# Antibody Fv variants against a TrmB domain protein

The target is the transcription regulator TrmB N-terminal domain-containing protein.

Target sequence: MSFHPAIGGYLMDITPTQKAILVDLLLHNDDKAGNIARRTGRHRNSVSRSFQDLLDAGFVQEKGGGVYRLTDRGRESAIGLVKPQIDVYEA

Starting Fv, with VH and VL each numbered sequentially: VH: EVQLVQSGAEVKKPGSSVKVSCKASGYTFTDYWISWVRQAPGQGLEWMGEIDTGGGLTYYAQKFQGRVTITADESTSTAYMELSSLRSEDTAVYYCARAFSNDIGGLKYWGQGTLVTVSS VL: NFMLTQPHSVSESPGKTVTISCTRSSGSIERQNVQWYQQRPGSAPTTVIYRDNERPSGVPDRFSGSIDSSSNSASLTISGLKTEDEADYYCQSFDESVDAEVFGGGTKLTVL

A model of the two together, with the target as the first chain:
């Protein structure tokens, strides 16, 4: 199931690295791509490239100083990615 | 100014090991990855591996897995590459190089290179 | 695992334009950024393009990079060729399946 652009829709097809970024920002708040790479064990190049895709798709945005945050769309998508593991009956 | 200064040329016998150093200056050492790239005489560039100097994560090219060890010493701002079980085809110039940033792929600053010659 | 294939050599006259190709053997060229390095004889490489088409500070704007998805390739274009552009050029990208950097085989540019 791919990410759905609308709130509460289907999860969109994402790469494992894109999922890791969205979930990390949800759980650990705004951060730099390098810290996310360290925390998730993903390669910095994969994280950097995935951030470019997520920026273009409107799921994240830059705060300044190399720090990224989830947009409202990105936050809802990230919640959808973790919600089946926490409370699948409310999806 | 950013500088990467490597240790001097080495002549080694087959079966031995070599450890090349790369001393960084002019920036915060732990903020940037260091990669190791070699170039045999008359040949192209070949990536060997890299290290996240701040986190300690290493990545190695499959060809060198098991023979290469990349380390970093924060207290001296120095990265090291050790290649074991040397063969004549390991004769090359070995470069260290620093990334643009942790957020940007690619190598921005290169060391001067270290010639390692492996001969009987 | 993929390879990046470059022509072995290219040549062109001063003032003209040359394009060096870099073709990815499997998976999309768009999946990861492409860098280009210049290596003059006897010197360490230097970076002329990163992130497909960006120039580091100090690199003249006659150097440009591009991506062609239909041929699954990247290109380095050098316009207004100068004799100092005579060098070896390498493309490089990242293979996320094995977390490894991949260099192309290199292209010798001769400026005649």
């Amino acid at each position: 199931m791919s990410f759905h652009p609308a709130i509460g829709g289907y999860l969109m097809d994402i790469t494992p690295t894109q999922k890791a970024i969205l979930v990390d920002l949800l759980l650990h708040n705004d951060d730099k791509a390098g810290n996310i790479a360290r925390r998730t064990g993903r390669h910095r190049n994969s994280v950097s490239r995935s951030f470019q895709d997520l920026l273009d798709a409107g799921f994240v945005q830059e705060k300044g100083g190399g720090v990224y945050r989830l947009t409202d769309r990105g936050r809802e998508s990230a919640i959808g990615l973790v919600k089946p593991q926490i409370d699948v009956y409310e999806a | 100014e950013v500088q990467l200064v490597q240790s001097g040329a080495e002549v080694k016998k087959p079966g031995s090991s070599v450890k090349v150093s790369c001393k960084a200056s002019g920036y915060t050492f732990t903020d940037y990855w260091i990669s190791w790239v070699r170039q045999a005489p008359g040949q192209g560039l070949e990536w060997m591996g890299e290290i996240d100097t701040g986190g300690g994560l290493t990545y190695y090219a499959q060809k060198f897995q098991g023979r290469v060890t990349i380390t970093a010493d924060e207290s001296t701002s120095t990265a090291y590459m050790e290649l074991s079980s040397l063969r004549s085809e390991d004769t090359a110039v070995y470069y260290c190089a620093r990334a643009f940033s942790n957020d940007i792929g690619g190598l921005k600053y290169w060391g001067q290179g270290t010639l390692v010659t492996v001969s009987s | 695992n993929f390879m990046l294939t470059q022509p072995h050599s290219v040549s062109e006259s001063p003032g003209k334009t040359v394009t060096i190709s870099c073709t990815r053997s499997s998976g999309s060229i768009e999946r990861q950024n492409v860098q280009w390095y210049q290596q003059r004889p006897g010197s360490a490489p230097t970076t002329v393009i990163y992130r497909d088409n960006e120039r580091p500070s100090g690199v003249p704007d006659r150097f440009s990079g591009s991506i062609d998805s239909s041929s699954n390739s990247a290109s380095l274009t050098i316009s207004g060729l100068k004799t100092e552009d005579e060098a070896d050029y390498y493309c490089q990208s990242f293979d996320e399946s094995v977390d490894a950097e991949v260099f192309g085989g290199g292209t010798k540019l001769t400026v005649l």

All structures here are computed, so every effect on binding is a prediction, not a measurement.

(1) VH T30Q, in CDR-H1, leaves predicted affinity about the same. The threonine has a backbone hydrogen bond with target R38, whereas the glutamine only grazes that residue, which suggests that the bond contributes little. The starting design remains the running best.

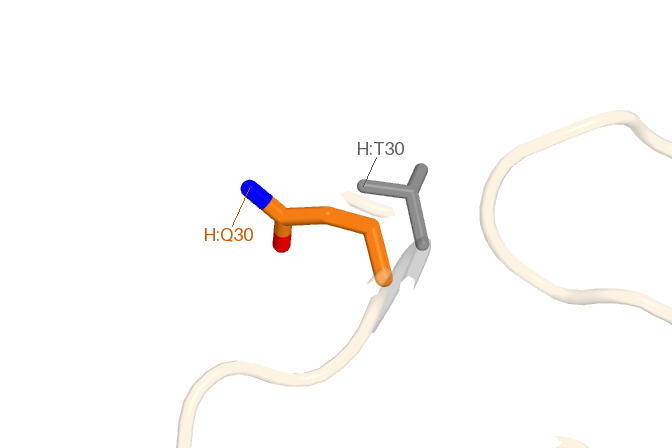
VH T30Q, with the old side chain gray and the new one orange; target residues, blue in the close-ups, are too distant to appear here. Here and below, any dashes link polar atoms that lie close in one sampled model; the text counts only contacts that most of the models share.

(2) VL E96Y, in CDR-L3, is predicted to weaken binding and is not kept. The glutamate has only marginal contact with target S46, and the tyrosine mutant cannot be placed reliably. Losing a negative charge near target R49 may matter, but the contacts do not explain the result.

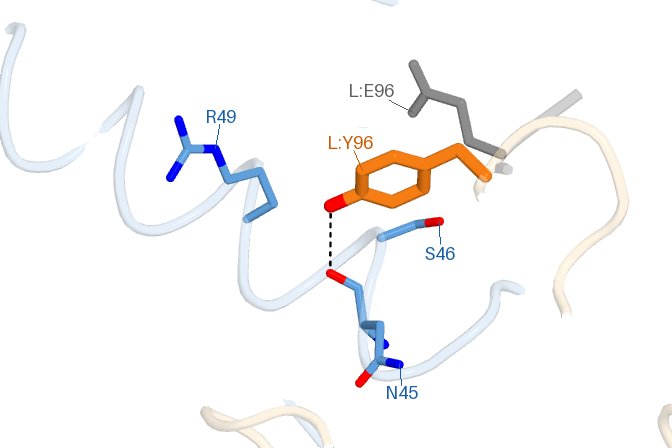
VL E96Y beside target N45, S46 and R49.

(3) A mutant combining VH G106P in CDR-H3 with VL F94Y and D99G in CDR-L3 comes out behind in the prediction. In the running best, VH G106 brushes target R44, VL F94 rests against target H43 and N45, and VL D99 also meets that histidine. The mutant's arrangement is uncertain, and no single mutation can be blamed.

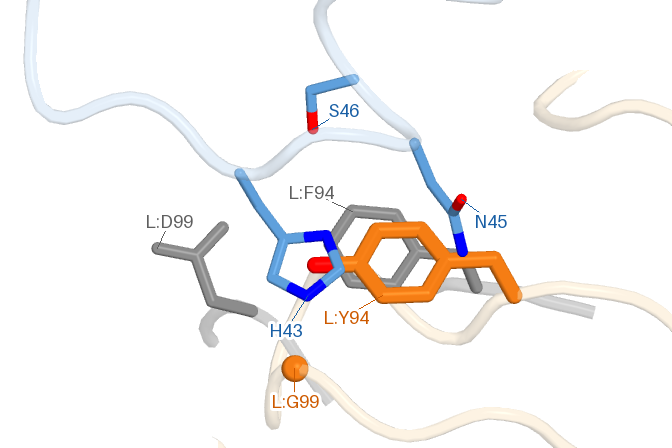
VL F94Y and D99G with target H43, N45 and S46.

(4) With VH D52Q, in CDR-H2, predicted affinity falls. The aspartate forms a salt bridge with R38, on a target helix. Glutamine can hydrogen bond but has no charge, so loss of the ion pair is the likely cause, although the mutant has no dependable model.

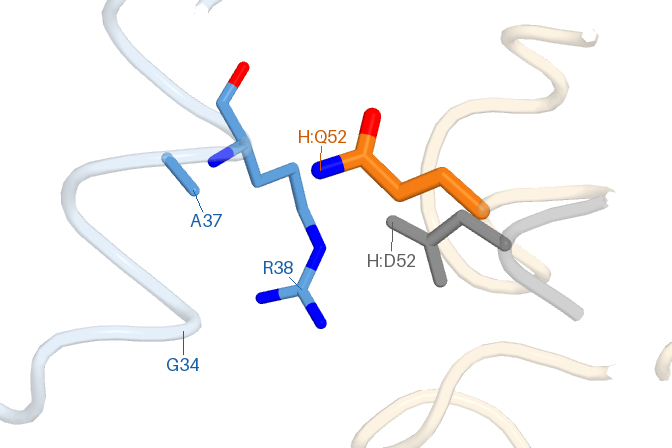
VH D52Q near target G34, A37 and R38.

(5) VL N33F, in CDR-L1, is predicted to strengthen binding. The asparagine's hydrogen bond to target Q52 gives way to a ring lying against both R49 and Q52, whose long side chains plausibly offer it a packing surface. Elsewhere, VL R51 gains a hydrogen bond to target S48, and VH W33 loses its packing with target H43. This mutant becomes the running best.

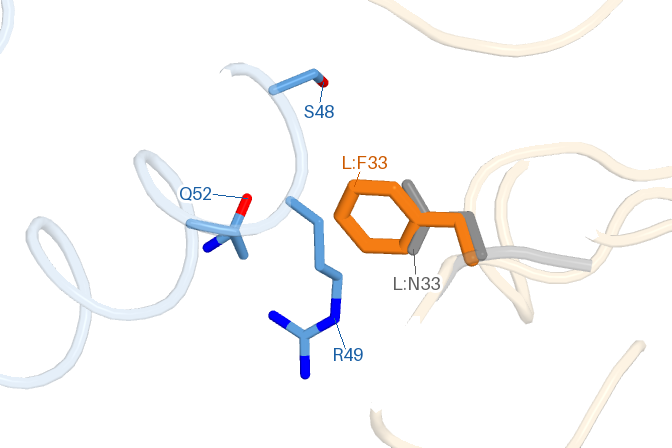
VL N33F with target S48, R49 and Q52.

(6) At the same position, VL F33M comes out behind in the prediction, so phenylalanine stays. Where the methionine would sit is unclear. It is hydrophobic but flexible, and may cover target R49 and Q52 less well than a rigid, flat ring.

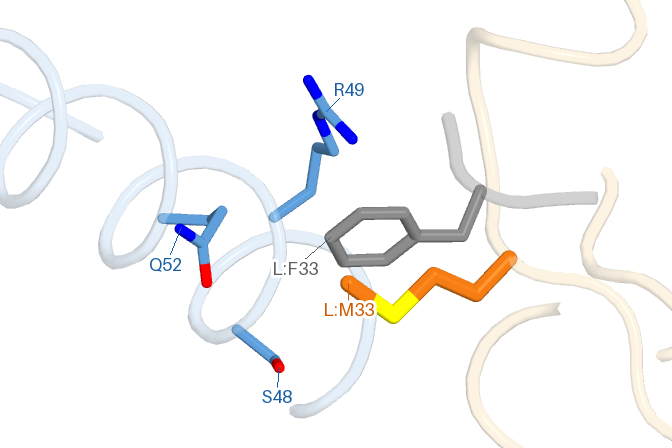
VL F33M with target S48, R49 and Q52.

(7) The modelled interface deteriorates with VH D103Y, in CDR-H3. The aspartate hydrogen bonds to the backbone of target A33 and G34 and has a backbone hydrogen bond with target S48. Tyrosine gives these up, still lying against target A33 while reaching Y68 and G66 and bonding to the latter's backbone. VH G105 gains a backbone hydrogen bond with target N45 and VL D52 a salt bridge with target R49, while VL R51 loses its bond to target S48. The new contacts apparently cannot replace the aspartate's polar anchoring.

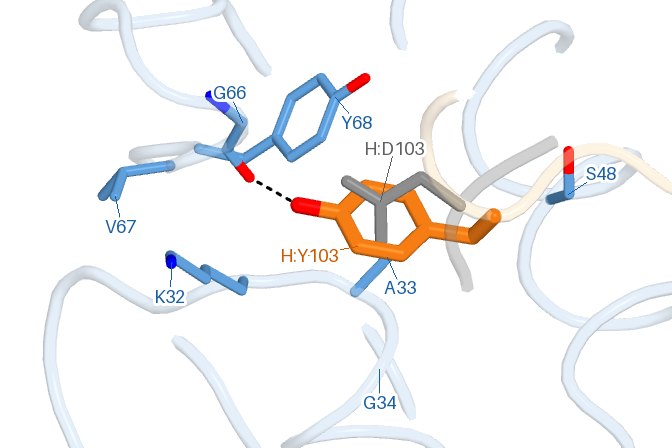
VH D103Y among target residues including A33, G34, S48, G66 and Y68.

(8) Predicted affinity falls when VH D103L is combined with VL R31K and F33D in CDR-L1. Leucine cannot accept the aspartate's hydrogen bonds from target A33 and G34, and the ring against target R49 and Q52 is removed; VL R31 only skims that arginine. Either loss could contribute, but the mutations are not separated and the new geometry is unresolved.

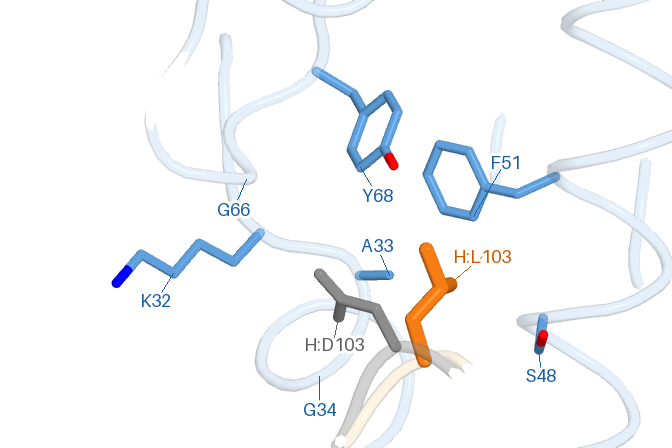
VH D103L among target residues including K32, A33, G34 and S48.

(9) VH G105R, in CDR-H3, is predicted to weaken binding. Glycine lightly contacts target R44, N45 and S48; arginine presses against them and hydrogen bonds to N45 and the R44 backbone, but brings its positive charge close to R44. VL D52 gains a salt bridge with target R49, while VH D103 loses its bond to target G34 and VL R51 its bond to target S48. Repulsion and disturbed neighbours probably outweigh the added contact.

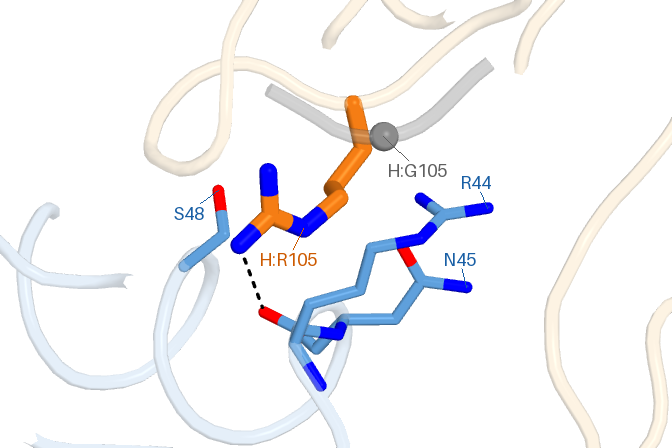
VH G105R beside target R44, N45 and S48.

(10) With VL F33Q, the modelled interface deteriorates. Packing against target R49 and Q52 gives way to glancing contact with S48 and Q52. VH D103 loses its hold on target A33 and G34 and bonds to target Y68 instead, while VH W33 and N102 settle against target H43 and G34, respectively. The ring may therefore help maintain the fit of CDR-H3 as well.

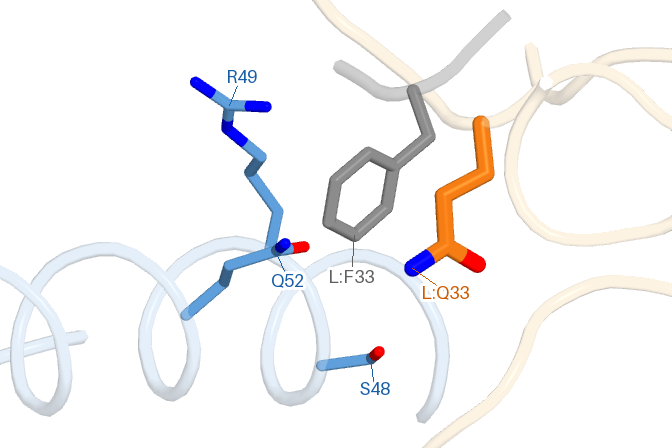
VL F33Q with target S48, R49 and Q52.

(11) VH D52E, together with VL F94S and E101Q in CDR-L3, comes out far behind in the prediction. The original residues supply, in order, the salt bridge to target R38, packing against target H43 and N45, and a hydrogen bond to that asparagine. No trustworthy pose emerges, and the longer acid, the missing ring and the neutralised charge could each play a part.

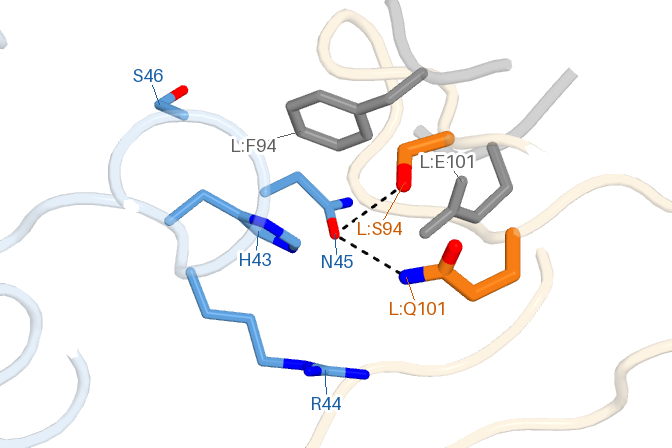
VL F94S and E101Q with target H43, R44, N45 and S46.

(12) Predicted affinity falls steeply for the mutant carrying VL Q32N, F33D and F94Q. VL Q32 sits loosely by target N45, S46 and R49, while the phenylalanines cover target R49 and Q52, and H43 and N45. Exchanging both rings for polar groups plausibly removes much of the VL packing, though the new contacts and each mutation's share are unknown.

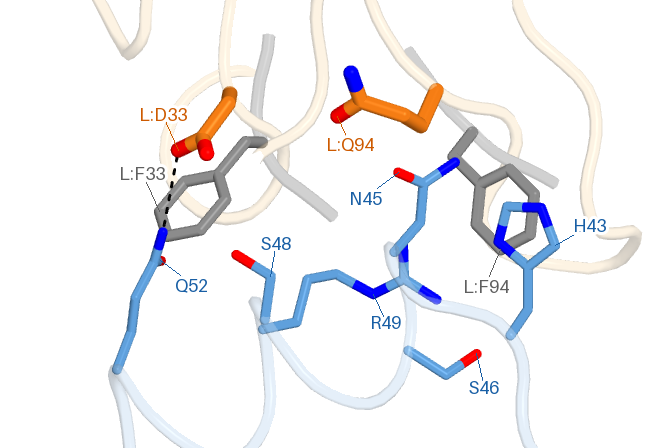
VL F94Q and F33D near target H43, N45, S46, S48, R49 and Q52.

(13) VH W33D, in CDR-H1, is predicted to weaken binding. Like the tryptophan, the aspartate lies against target R44, and it even adds a salt bridge. However, hydrogen bonds from VH D103 to target A33 and from VL R51 to target S48 disappear. The broad indole seems to be worth more here than another ion pair.

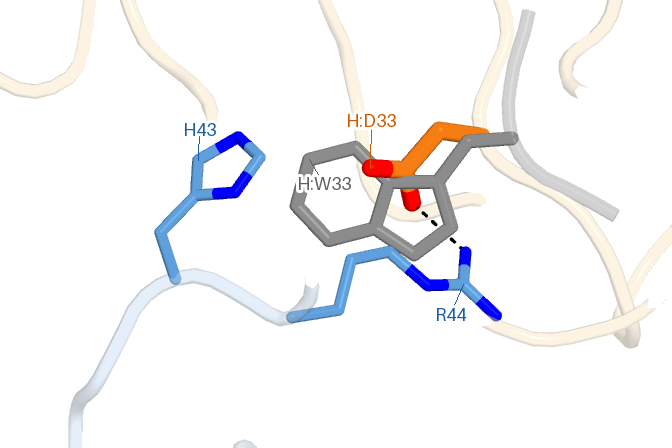
VH W33D beside target H43 and R44.

(14) With VH G54L, in CDR-H2, predicted affinity rises. Glycine scarcely reaches target R38, whereas leucine packs against it, probably adding nonpolar contact beside the salt bridge from VH D52. The mutation joins VL N33F in the running best.

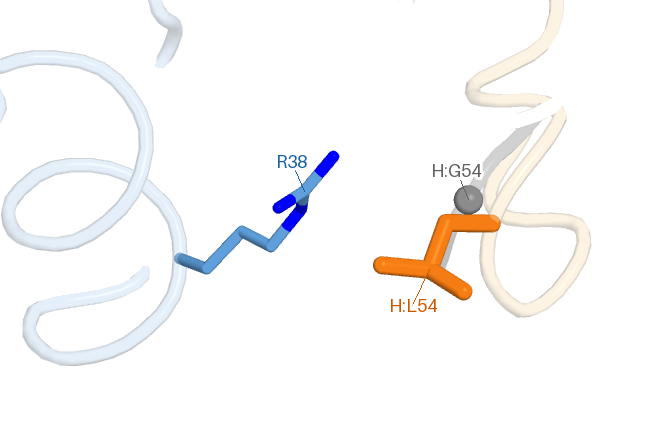
VH G54L beside target R38.

(15) VH D52W comes out far behind in the prediction and is not kept. It replaces the acidic partner of target R38 with a bulky, neutral ring whose placement is uncertain. As with glutamine, the missing charge is a likely cause, and crowding may add to it.

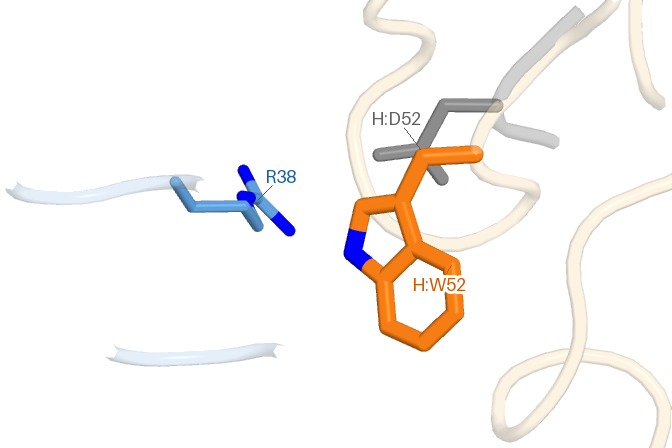
VH D52W beside target R38.

(16) When VH G55T in CDR-H2, VH G105P in CDR-H3 and VL E30R in CDR-L1 are made together, the modelled interface improves greatly. The threonine brushes target R38, where glycine had no stable contact. The proline keeps glycine's light contact with target R44, N45 and S48, and the arginine keeps the backbone hydrogen bond with target R49. VH S101 gains a backbone hydrogen bond with target R44, VH D103 now packs against target K32, and VL R51 loses its bond to target S48. Proline may stiffen the loop favourably, but no mutation can be credited alone. All three enter the running best.

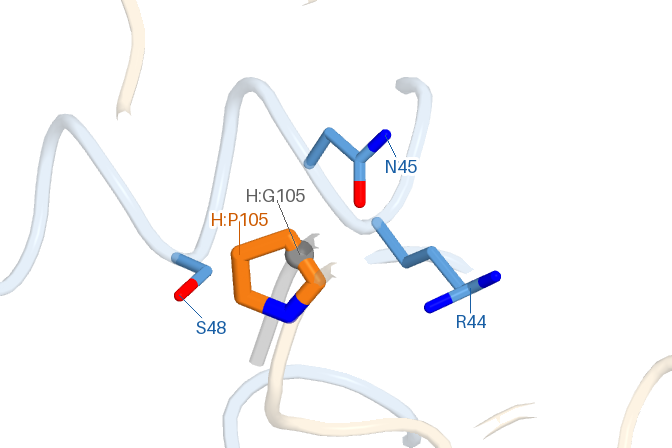
VH G105P with target R44, N45 and S48.

(17) VL F33L is predicted to weaken binding sharply. Unlike the ring on target R49 and Q52, leucine makes no lasting contact with the target, and the bond between VH S101 and target R44 is also lost. As with methionine, hydrophobicity alone appears insufficient.

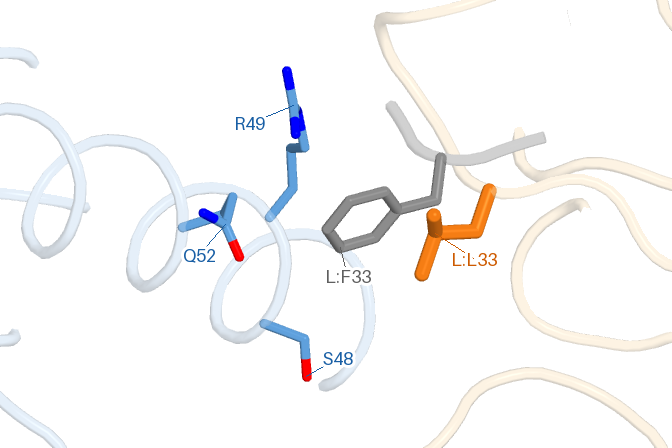
VL F33L with target S48, R49 and Q52.

The best design of the series is mutant 16, which carries VH G54L, G55T and G105P with VL E30R and N33F. It comes out far ahead of the start in the prediction, and its interface is modelled with confidence.

Final sequence: VH: EVQLVQSGAEVKKPGSSVKVSCKASGYTFTDYWISWVRQAPGQGLEWMGEIDTLTGLTYYAQKFQGRVTITADESTSTAYMELSSLRSEDTAVYYCARAFSNDIPGLKYWGQGTLVTVSS VL: NFMLTQPHSVSESPGKTVTISCTRSSGSIRRQFVQWYQQRPGSAPTTVIYRDNERPSGVPDRFSGSIDSSSNSASLTISGLKTEDEADYYCQSFDESVDAEVFGGGTKLTVL

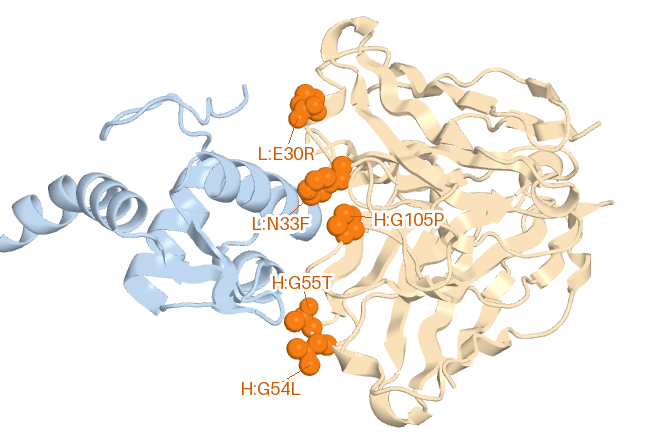
The whole final complex, with the target pale blue, the binder pale orange and side chains that differ from the start as orange spheres.

On this arginine-rich, largely helical site, the predictions favour acidic partners combined with broad packing surfaces. Target R38 is best served by aspartate at VH 52 and leucine at VH 54. Target R44 takes a salt bridge from VH E50 and the ring of VH W33, while target R49 and Q52 favour an aromatic ring at VL 33. VH D103 supplies a short hydrogen bond acceptor for the target backbone at G34. Around target H43 and N45, the best design retains VH Y59 and VL F94, D99 and E101, although these, like VH E50, are never varied alone. VH T55, VH P105 and VL R30 are supported only as a set.

The predictions disfavour neutral replacements for VH D52, aliphatic or polar residues at VL 33, aspartate at VH 33, tyrosine at VH 103 or VL 96, and arginine at VH 105, next to target R44. An added contact is a poor guide by itself, since it may come at the cost of a well-placed ring or of hydrogen bonds to the target backbone.